# A nanobody against a helix and loop site on a bacterial thioesterase

The site on this bacterial thioesterase poses a problem of mixed chemistry. A helix presents leucine, isoleucine and alanine beside charged glutamates, while neighbouring loops offer proline rings and exposed backbone. A binder has to cover nonpolar surface without paying too much for the water it strips from polar groups.

Target sequence: MSFTKTYTVKDEHIDVQNIMDGLYYPFYMEWCRHDFIREVLGFDFEEQAHKGVNMVLSEYSLKFVRSLKSGDEFTVSCELFGDAKGLPRLHFKQTITCKNKVMTTGMFTGTCISAGGRPYLPESILEKIAGQPVLE

Starting nanobody (VHH): DVQLVESGGGLVQPGGSLRLSCAASESIANIYLMAWYRQGPGEQRELVAVIFLGGDTQYADSVKGRFTISRDNAKNMVYLLMSNLRPEDTAVYYCNRLRNAPWGQGTQVTVSS

Structure prediction before any mutation:
């Protein structure tokens, strides 16, 4: 019952080796993750930015397992995890699957930052993260 | 669910201070966050302060610099130290871990001359 979105590899994302350029995987993951943030977390990027609150990444890692090719239809999943040390951080685990095979996995870690430069999680985020399993 | 009992409210003059207490019926040592909310007359309940298990805190802009949230996990207590109180801080104050968790009765804070 994870959040997922479906995409098709665009020809302009194919490199000279006839596979999707590794740099485009995090773009599709970001598109899915932004939909998750809006739809599941209720975080309106524009509204929060007006209040001086921005969601930012601190790190991410990707593990490439199998290559996507032109015209492949794939799904991107997105799961939210809390921080095991109780820090005000969000962990997004994302997996790209094509024809029931894992193509790429990713872990994206971030938080929201207030105008003062400190972590600040809006209430809608707090309600969601407080109920999630923790990572690590 | 953890039962939470708020206390420490009262009548105070503008500029005064109060310390609210929240006693939990069970251990809070593994609860990711604890929070104080308040509801003024004719208003919706609003989030005032949060303390994370890791020690970080955050505050509503209206109380920043005047209120301090703390937790004592050994005593199963959460506190809200309120200073430089203003009439607009008048509200029933509630302790909770999530907005959707059961609410206690709260404790009334009235700031008036």
């Amino acid at each position: 019952m994870s959040f997922t979105k479906t995409y098709t590899v665009k020809d302009e994302h194919i490199d000279v080796q006839n596979i999707m350029d590794g740099l485009y995987y995090p773009f599709y993951m970001e598109w899915c993750r932004h939909d998750f943030i809006r739809e599941v977390l209720g975080f309106d990027f524009e509204e929060q930015a007006h209040k001086g609150v921005n969601m930012v990444l601190s790190e991410y890692s990707l593990k490439f397992v199998r290559s996507l090719k032109s015209g492949d239809e794939f799904t991107v999943s997105c799961e939210l995890f809390g921080d095991a040390k109780g820090l005000p951080r969000l962990h997004f685990k994302q997996t790209i699957t094509c024809k029931n095979k894992v193509m790429t996995t990713g872990m994206f870690t971030g938080t929201c930052i207030s105008a003062g430069g400190r972590p600040y999680l809006p209430e809608s985020i707090l309600e969601k993260i407080a109920g999630q399993p923790v990572l690590e | 669910d953890v039962q939470l009992v708020e206390s420490g409210g009262g009548l105070v003059q503008p500029g005064g201070s109060l310390r609210l207490s929240c006693a939990a019926s069970e251990s809070i040592a593994n609860i990711y966050l604890m929070a104080w909310y308040r509801q003024g007359p004719g208003e919706q309940r609003e989030l005032v302060a949060v303390i994370f298990l890791g020690g970080d805190t955050q505050y509503a802009d209206s109380v920043k610099g005047r209120f301090t949230i703390s937790r004592d996990n050994a005593k199963n207590m959460v506190y809200l130290l309120m200073s430089n109180l203003r009439p607009e801080d008048t509200a029933v104050y509630y302790c909770n871990r999530l907005r959707n968790a059961p609410w206690g009765q709260g404790t009334q804070v009235t700031v008036s001359s």

All structures and outcomes here are computed judgements of the interface, untested by experiment. Residues are numbered sequentially along each chain, without an antibody numbering scheme. Every edit is in the binder, and each mutant is made from and compared with the parent, the best design so far.

## 1. Q58V

After Q58V, the binder shows a large predicted loss in affinity relative to the parent. Q58, in CDR2, rests against target Y120 and hydrogen bonds to the backbone of target L121. Valine is shorter and has no polar tip, which may be why this mutant cannot be placed reliably on the target.

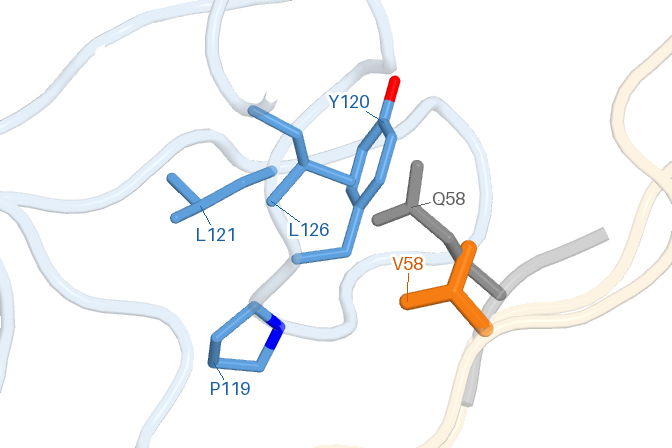
Q58V, with the old side chain in gray, the new one in orange and target P119, Y120, L121 and L126 in blue. The close-ups each come from a single predicted structure, whose polar contacts are dashed; the description keeps to bonds found in a majority of the models.

## 2. L53S

Under L53S, predicted binding to the target is better. Leucine and serine at this CDR2 position both only graze target G86, so the contacts do not explain the gain. The mutant becomes the parent.

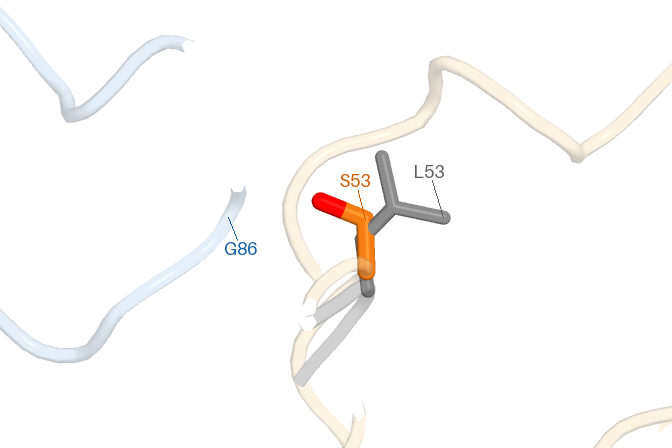
L53S beside target G86.

## 3. Q58W

Modelled binding after Q58W is far worse than that of the parent. Tryptophan offers more surface to target Y120, yet no dependable binding mode emerges. Since both smaller and larger residues fail, the likely requirement is glutamine's amide reaching the backbone of target L121.

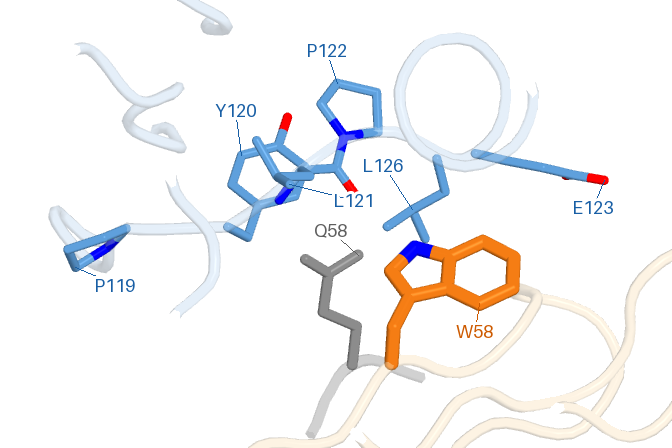
Q58W with target Y120, L121, E123 and L126.

## 4. F52Y

After F52Y, the binder is expected to lose much of the parent's affinity. F52, in CDR2, lies against a nonpolar cluster of target P88, L121 and L126. Tyrosine keeps P88 and L126 but loses L121. Its added hydroxyl is probably hard to accommodate here and displaces the ring.

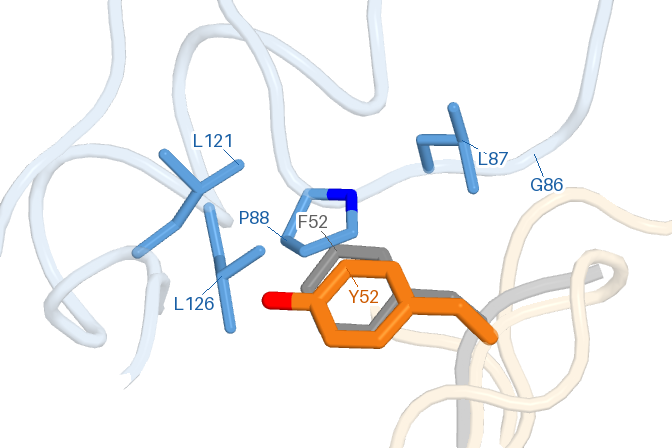
F52Y among target P88, L121 and L126.

## 5. Y32Q

Under Y32Q, computed binding is essentially unaffected. Y32, in CDR1, contacts target G86 and I129 and hydrogen bonds to the backbone of target L87. Glutamine trades these for target V134, while binder V50 gains contact with target L126. The new contacts may offset the losses, and the parent keeps Y32.

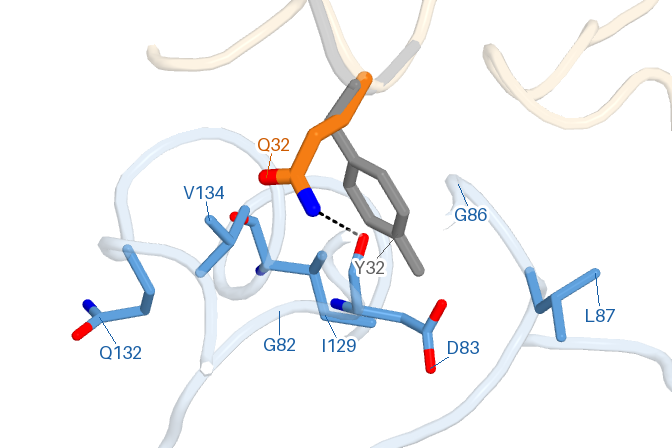
Y32Q with target G86, L87, I129 and V134.

## 6. L33N

Predicted binding after L33N is much weaker than the parent's. L33, in CDR1, covers L126 and A130 on the target helix, and with asparagine the binder's placement becomes uncertain. An amide of similar size presumably finds nothing on these nonpolar side chains to repay its loss of water.

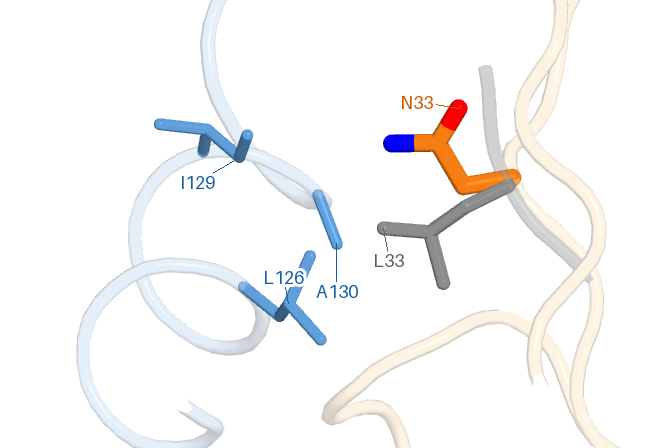
L33N laid onto the parent's pose, near target L126, I129 and A130.

## 7. F52M

After F52M, modelled affinity falls far below that of the parent. Methionine retains target P88 but gives up L121 and L126, and a new contact between binder V50 and target L126 does not compensate. Nonpolar character alone seems insufficient without the broad, rigid phenyl ring.

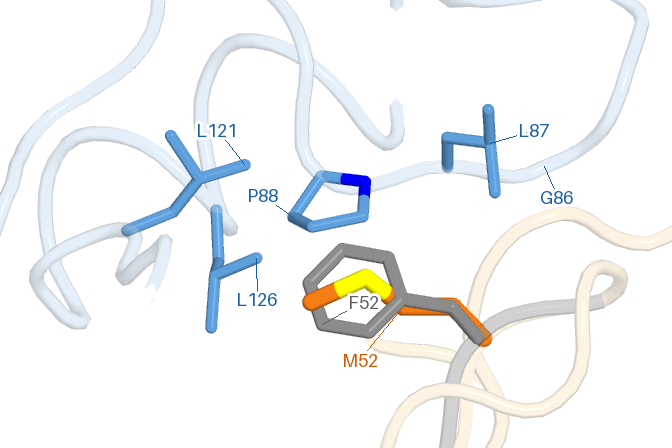
F52M with target P88, L121 and L126.

## 8. F52K

Under F52K, binding is predicted to be far worse. The ring that spans target P88, L121 and L126 gives way to a flexible, charged chain, and no trustworthy complex results. The cost of burying a charge plausibly adds to the loss of shape.

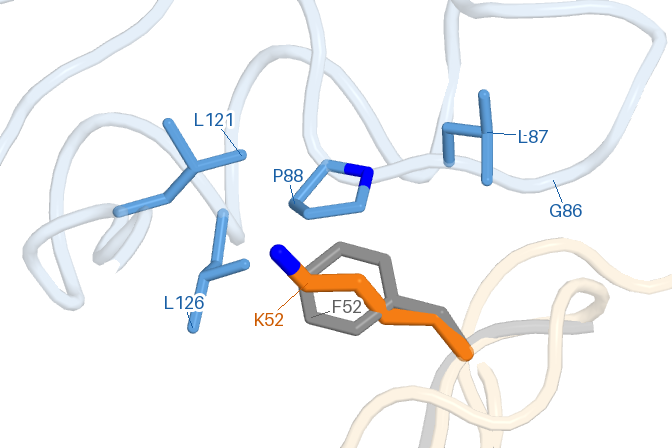
F52K laid onto the parent's pose, beside target P88, L121 and L126.

## 9. R99S

Computed binding after R99S is better than that of the parent. R99, in CDR3, forms salt bridges with target E123 and E127 and leans on the latter. S99 instead makes a backbone hydrogen bond with target E127, contacts A130 and hydrogen bonds to the backbone of G131. Binder Y32 also gains packing against target L87.

A small residue may let CDR3 settle closer to the helix, outweighing salt bridges, which are often worth little near solvent. The parent now carries L53S/R99S.

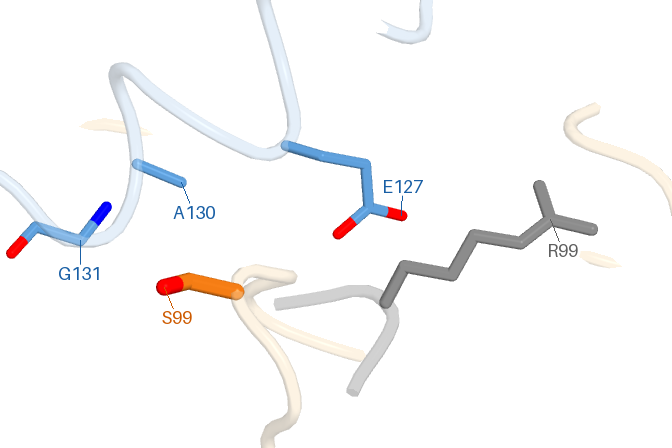
R99S, with the previous binder laid onto the new pose, near target E127, A130 and G131.

## 10. Y32L

After Y32L, predicted affinity is about level with the parent's. Leucine still meets target G86 and I129 but loses the packing and hydrogen bond at L87, and binder L98 loses contact with target E127. Neither the ring nor the hydroxyl appears essential, though Y32 stays in the parent.

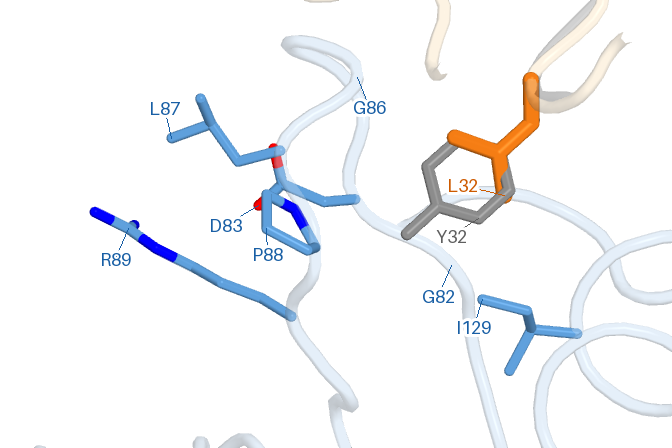
Y32L with target G86, L87 and I129.

## 11. L33K/V50T

Under L33K/V50T, modelled binding is far worse. In the parent, L33 covers target L126 and A130, while V50 in CDR2 only brushes L126. The mutant has no well-defined placement. A charge against the helix's nonpolar face is the likelier cause, in keeping with L33N, but the two edits are not separated.

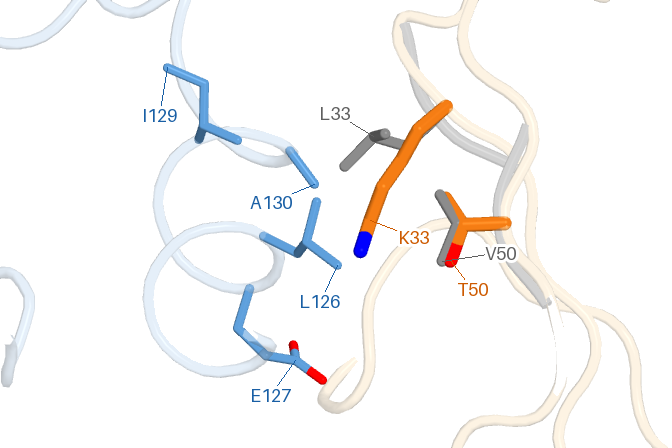
L33K/V50T laid onto the parent's pose, facing target L126, E127, I129 and A130.

## 12. Q58Y

Binding after Q58Y is expected to be much poorer than the parent's. As with valine and tryptophan, no reliable arrangement replaces the contacts with target Y120 and L121. Tyrosine can hydrogen bond, so the length and geometry of glutamine probably matter as well as its polarity.

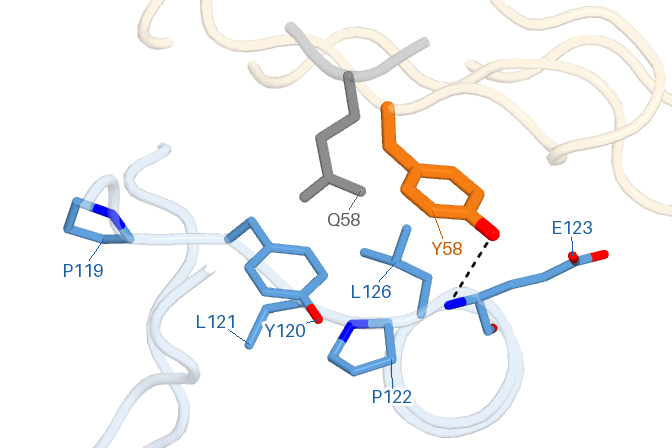
Q58Y with target Y120, L121, E123 and L126.

## 13. Y32K

After Y32K, the binder shows a steep drop in computed affinity. Lysine leaves target G86, L87 and I129, contacting A130 and V134 and hydrogen bonding to the backbone of A130 and Q132. Glutamine leaves the same partners at no evident cost in an earlier parent, so the positive charge may be the difficulty.

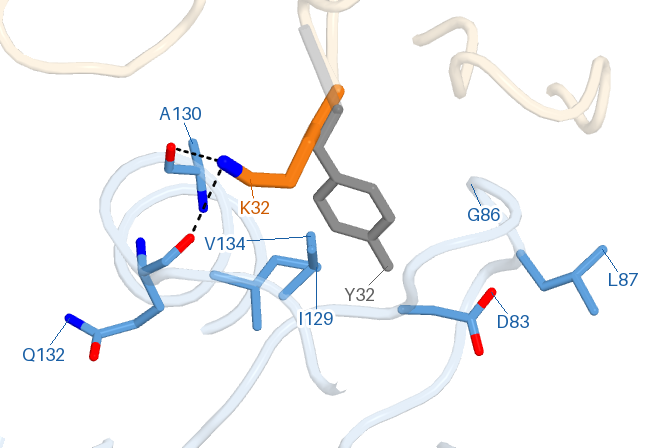
Y32K with target G86, L87, A130, Q132 and V134.

## 14. Y32N

Under Y32N, predicted binding is worse. Asparagine loses tyrosine's contacts and only skims target D83 and G86. Binder L33 gains target I129 and binder V50 gains target L126, which binder L98 loses. Asparagine may be too polar to pack as leucine does and too short to reach target V134 as glutamine does.

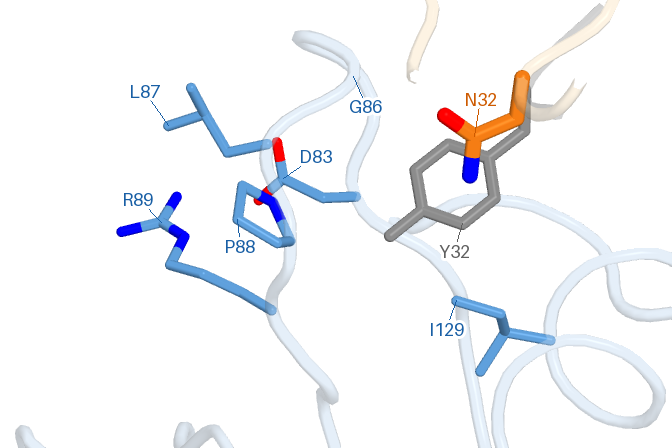
Y32N with target D83, G86, L87 and I129.

## 15. Y32R/L98Q

Modelled binding after Y32R/L98Q falls far short of the parent's. Arginine abandons the target's G86 loop for V134 and hydrogen bonds to the backbone of I129 and Q132. In CDR3, position 98 exchanges target L126 and E127 for A130, while binder S99 loses A130 and gains a hydrogen bond to E127. The shift at position 32 recalls lysine, but either edit could account for the loss.

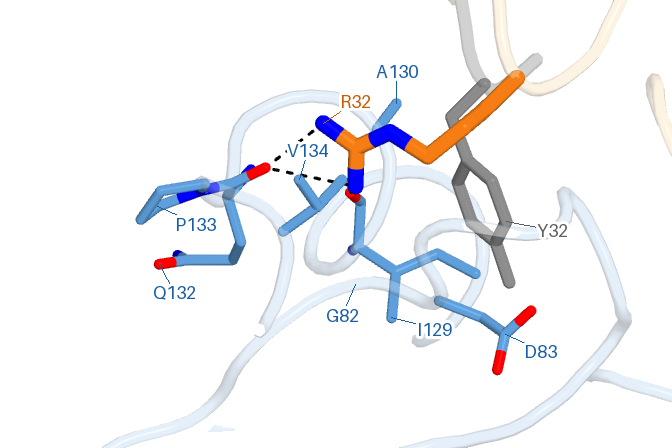
Y32R with target I129, Q132 and V134.

## 16. D56F/S99A

After D56F/S99A, the binder shows a predicted gain in affinity over the parent. D56, in CDR2, touches only target P88, whereas phenylalanine extends to R118 and P119. A99 keeps the backbone hydrogen bond with target E127 and the contact with A130, but loses the bond to G131. Binder Y32 gains target G82 and a hydrogen bond to the D83 backbone, while losing its packing against L87.

Aromatic rings lie well against proline and arginine, making F56 a plausible source of the gain, although neither edit is tested alone. Both are carried forward.

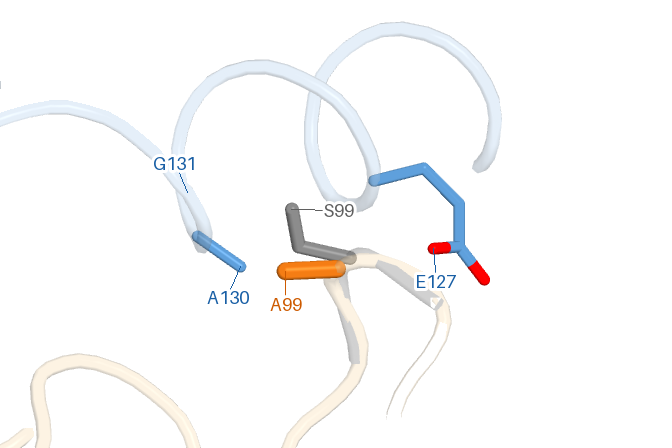
S99A beside target E127, A130 and G131.

## 17. F52N

Under F52N, computed binding is far worse. F52 in this parent contacts target L87, P88, L121 and L126, and its replacement leaves the binding mode unresolved. A short, polar side chain probably cannot bridge these nonpolar residues. The parent is retained.

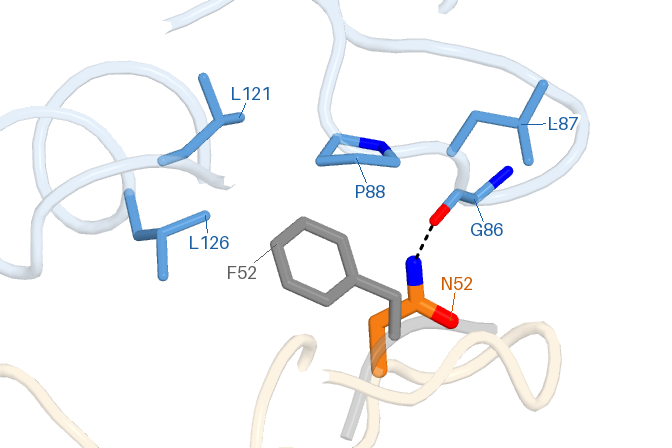
F52N with target L87, P88, L121 and L126.

## What the target asks of a binder

The best design carries L53S/D56F/R99A. It is predicted to bind far better than the starting nanobody, and its interface is modelled with confidence.

Final sequence: DVQLVESGGGLVQPGGSLRLSCAASESIANIYLMAWYRQGPGEQRELVAVIFSGGFTQYADSVKGRFTISRDNAKNMVYLLMSNLRPEDTAVYYCNRLANAPWGQGTQVTVSS

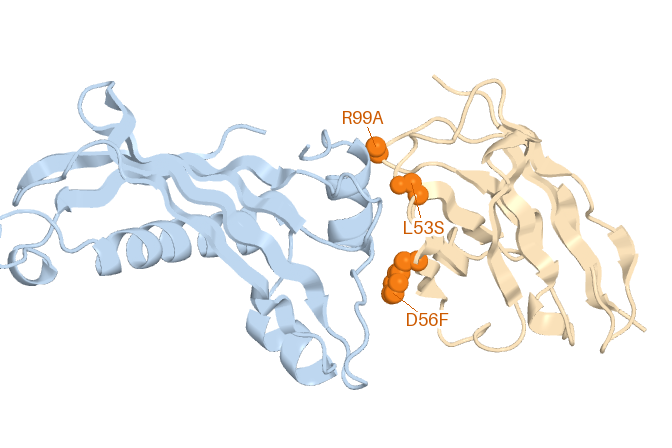
The whole final complex, with the target in pale blue, the binder in pale orange and side chains that differ from the start as orange spheres.

The predictions favor an interface built on binder F52, Q58 and L33. Position 52 calls for a plain phenyl ring against target P88, L121 and L126, with tyrosine, methionine, lysine and asparagine all faring far worse. Position 58 calls for glutamine, which lies along target Y120 and bonds to the L121 backbone, rather than valine or a large aromatic. Position 33 suits a nonpolar side chain over target L126 and A130.

Around this core, the predictions favor serine at 53, for reasons the contacts leave open, and a small residue at 99 over arginine, despite the target's nearby glutamates. Phenylalanine at 56, reaching target R118 and P119, is favored together with alanine at 99. Position 32 accepts tyrosine, leucine or glutamine.

The modelled results argue against polar or charged replacements at 33 and 52, and against asparagine, lysine and possibly arginine at 32. Here, closely fitted nonpolar surface and well-placed hydrogen bonds to the target's backbone appear to count for more than matching its charges.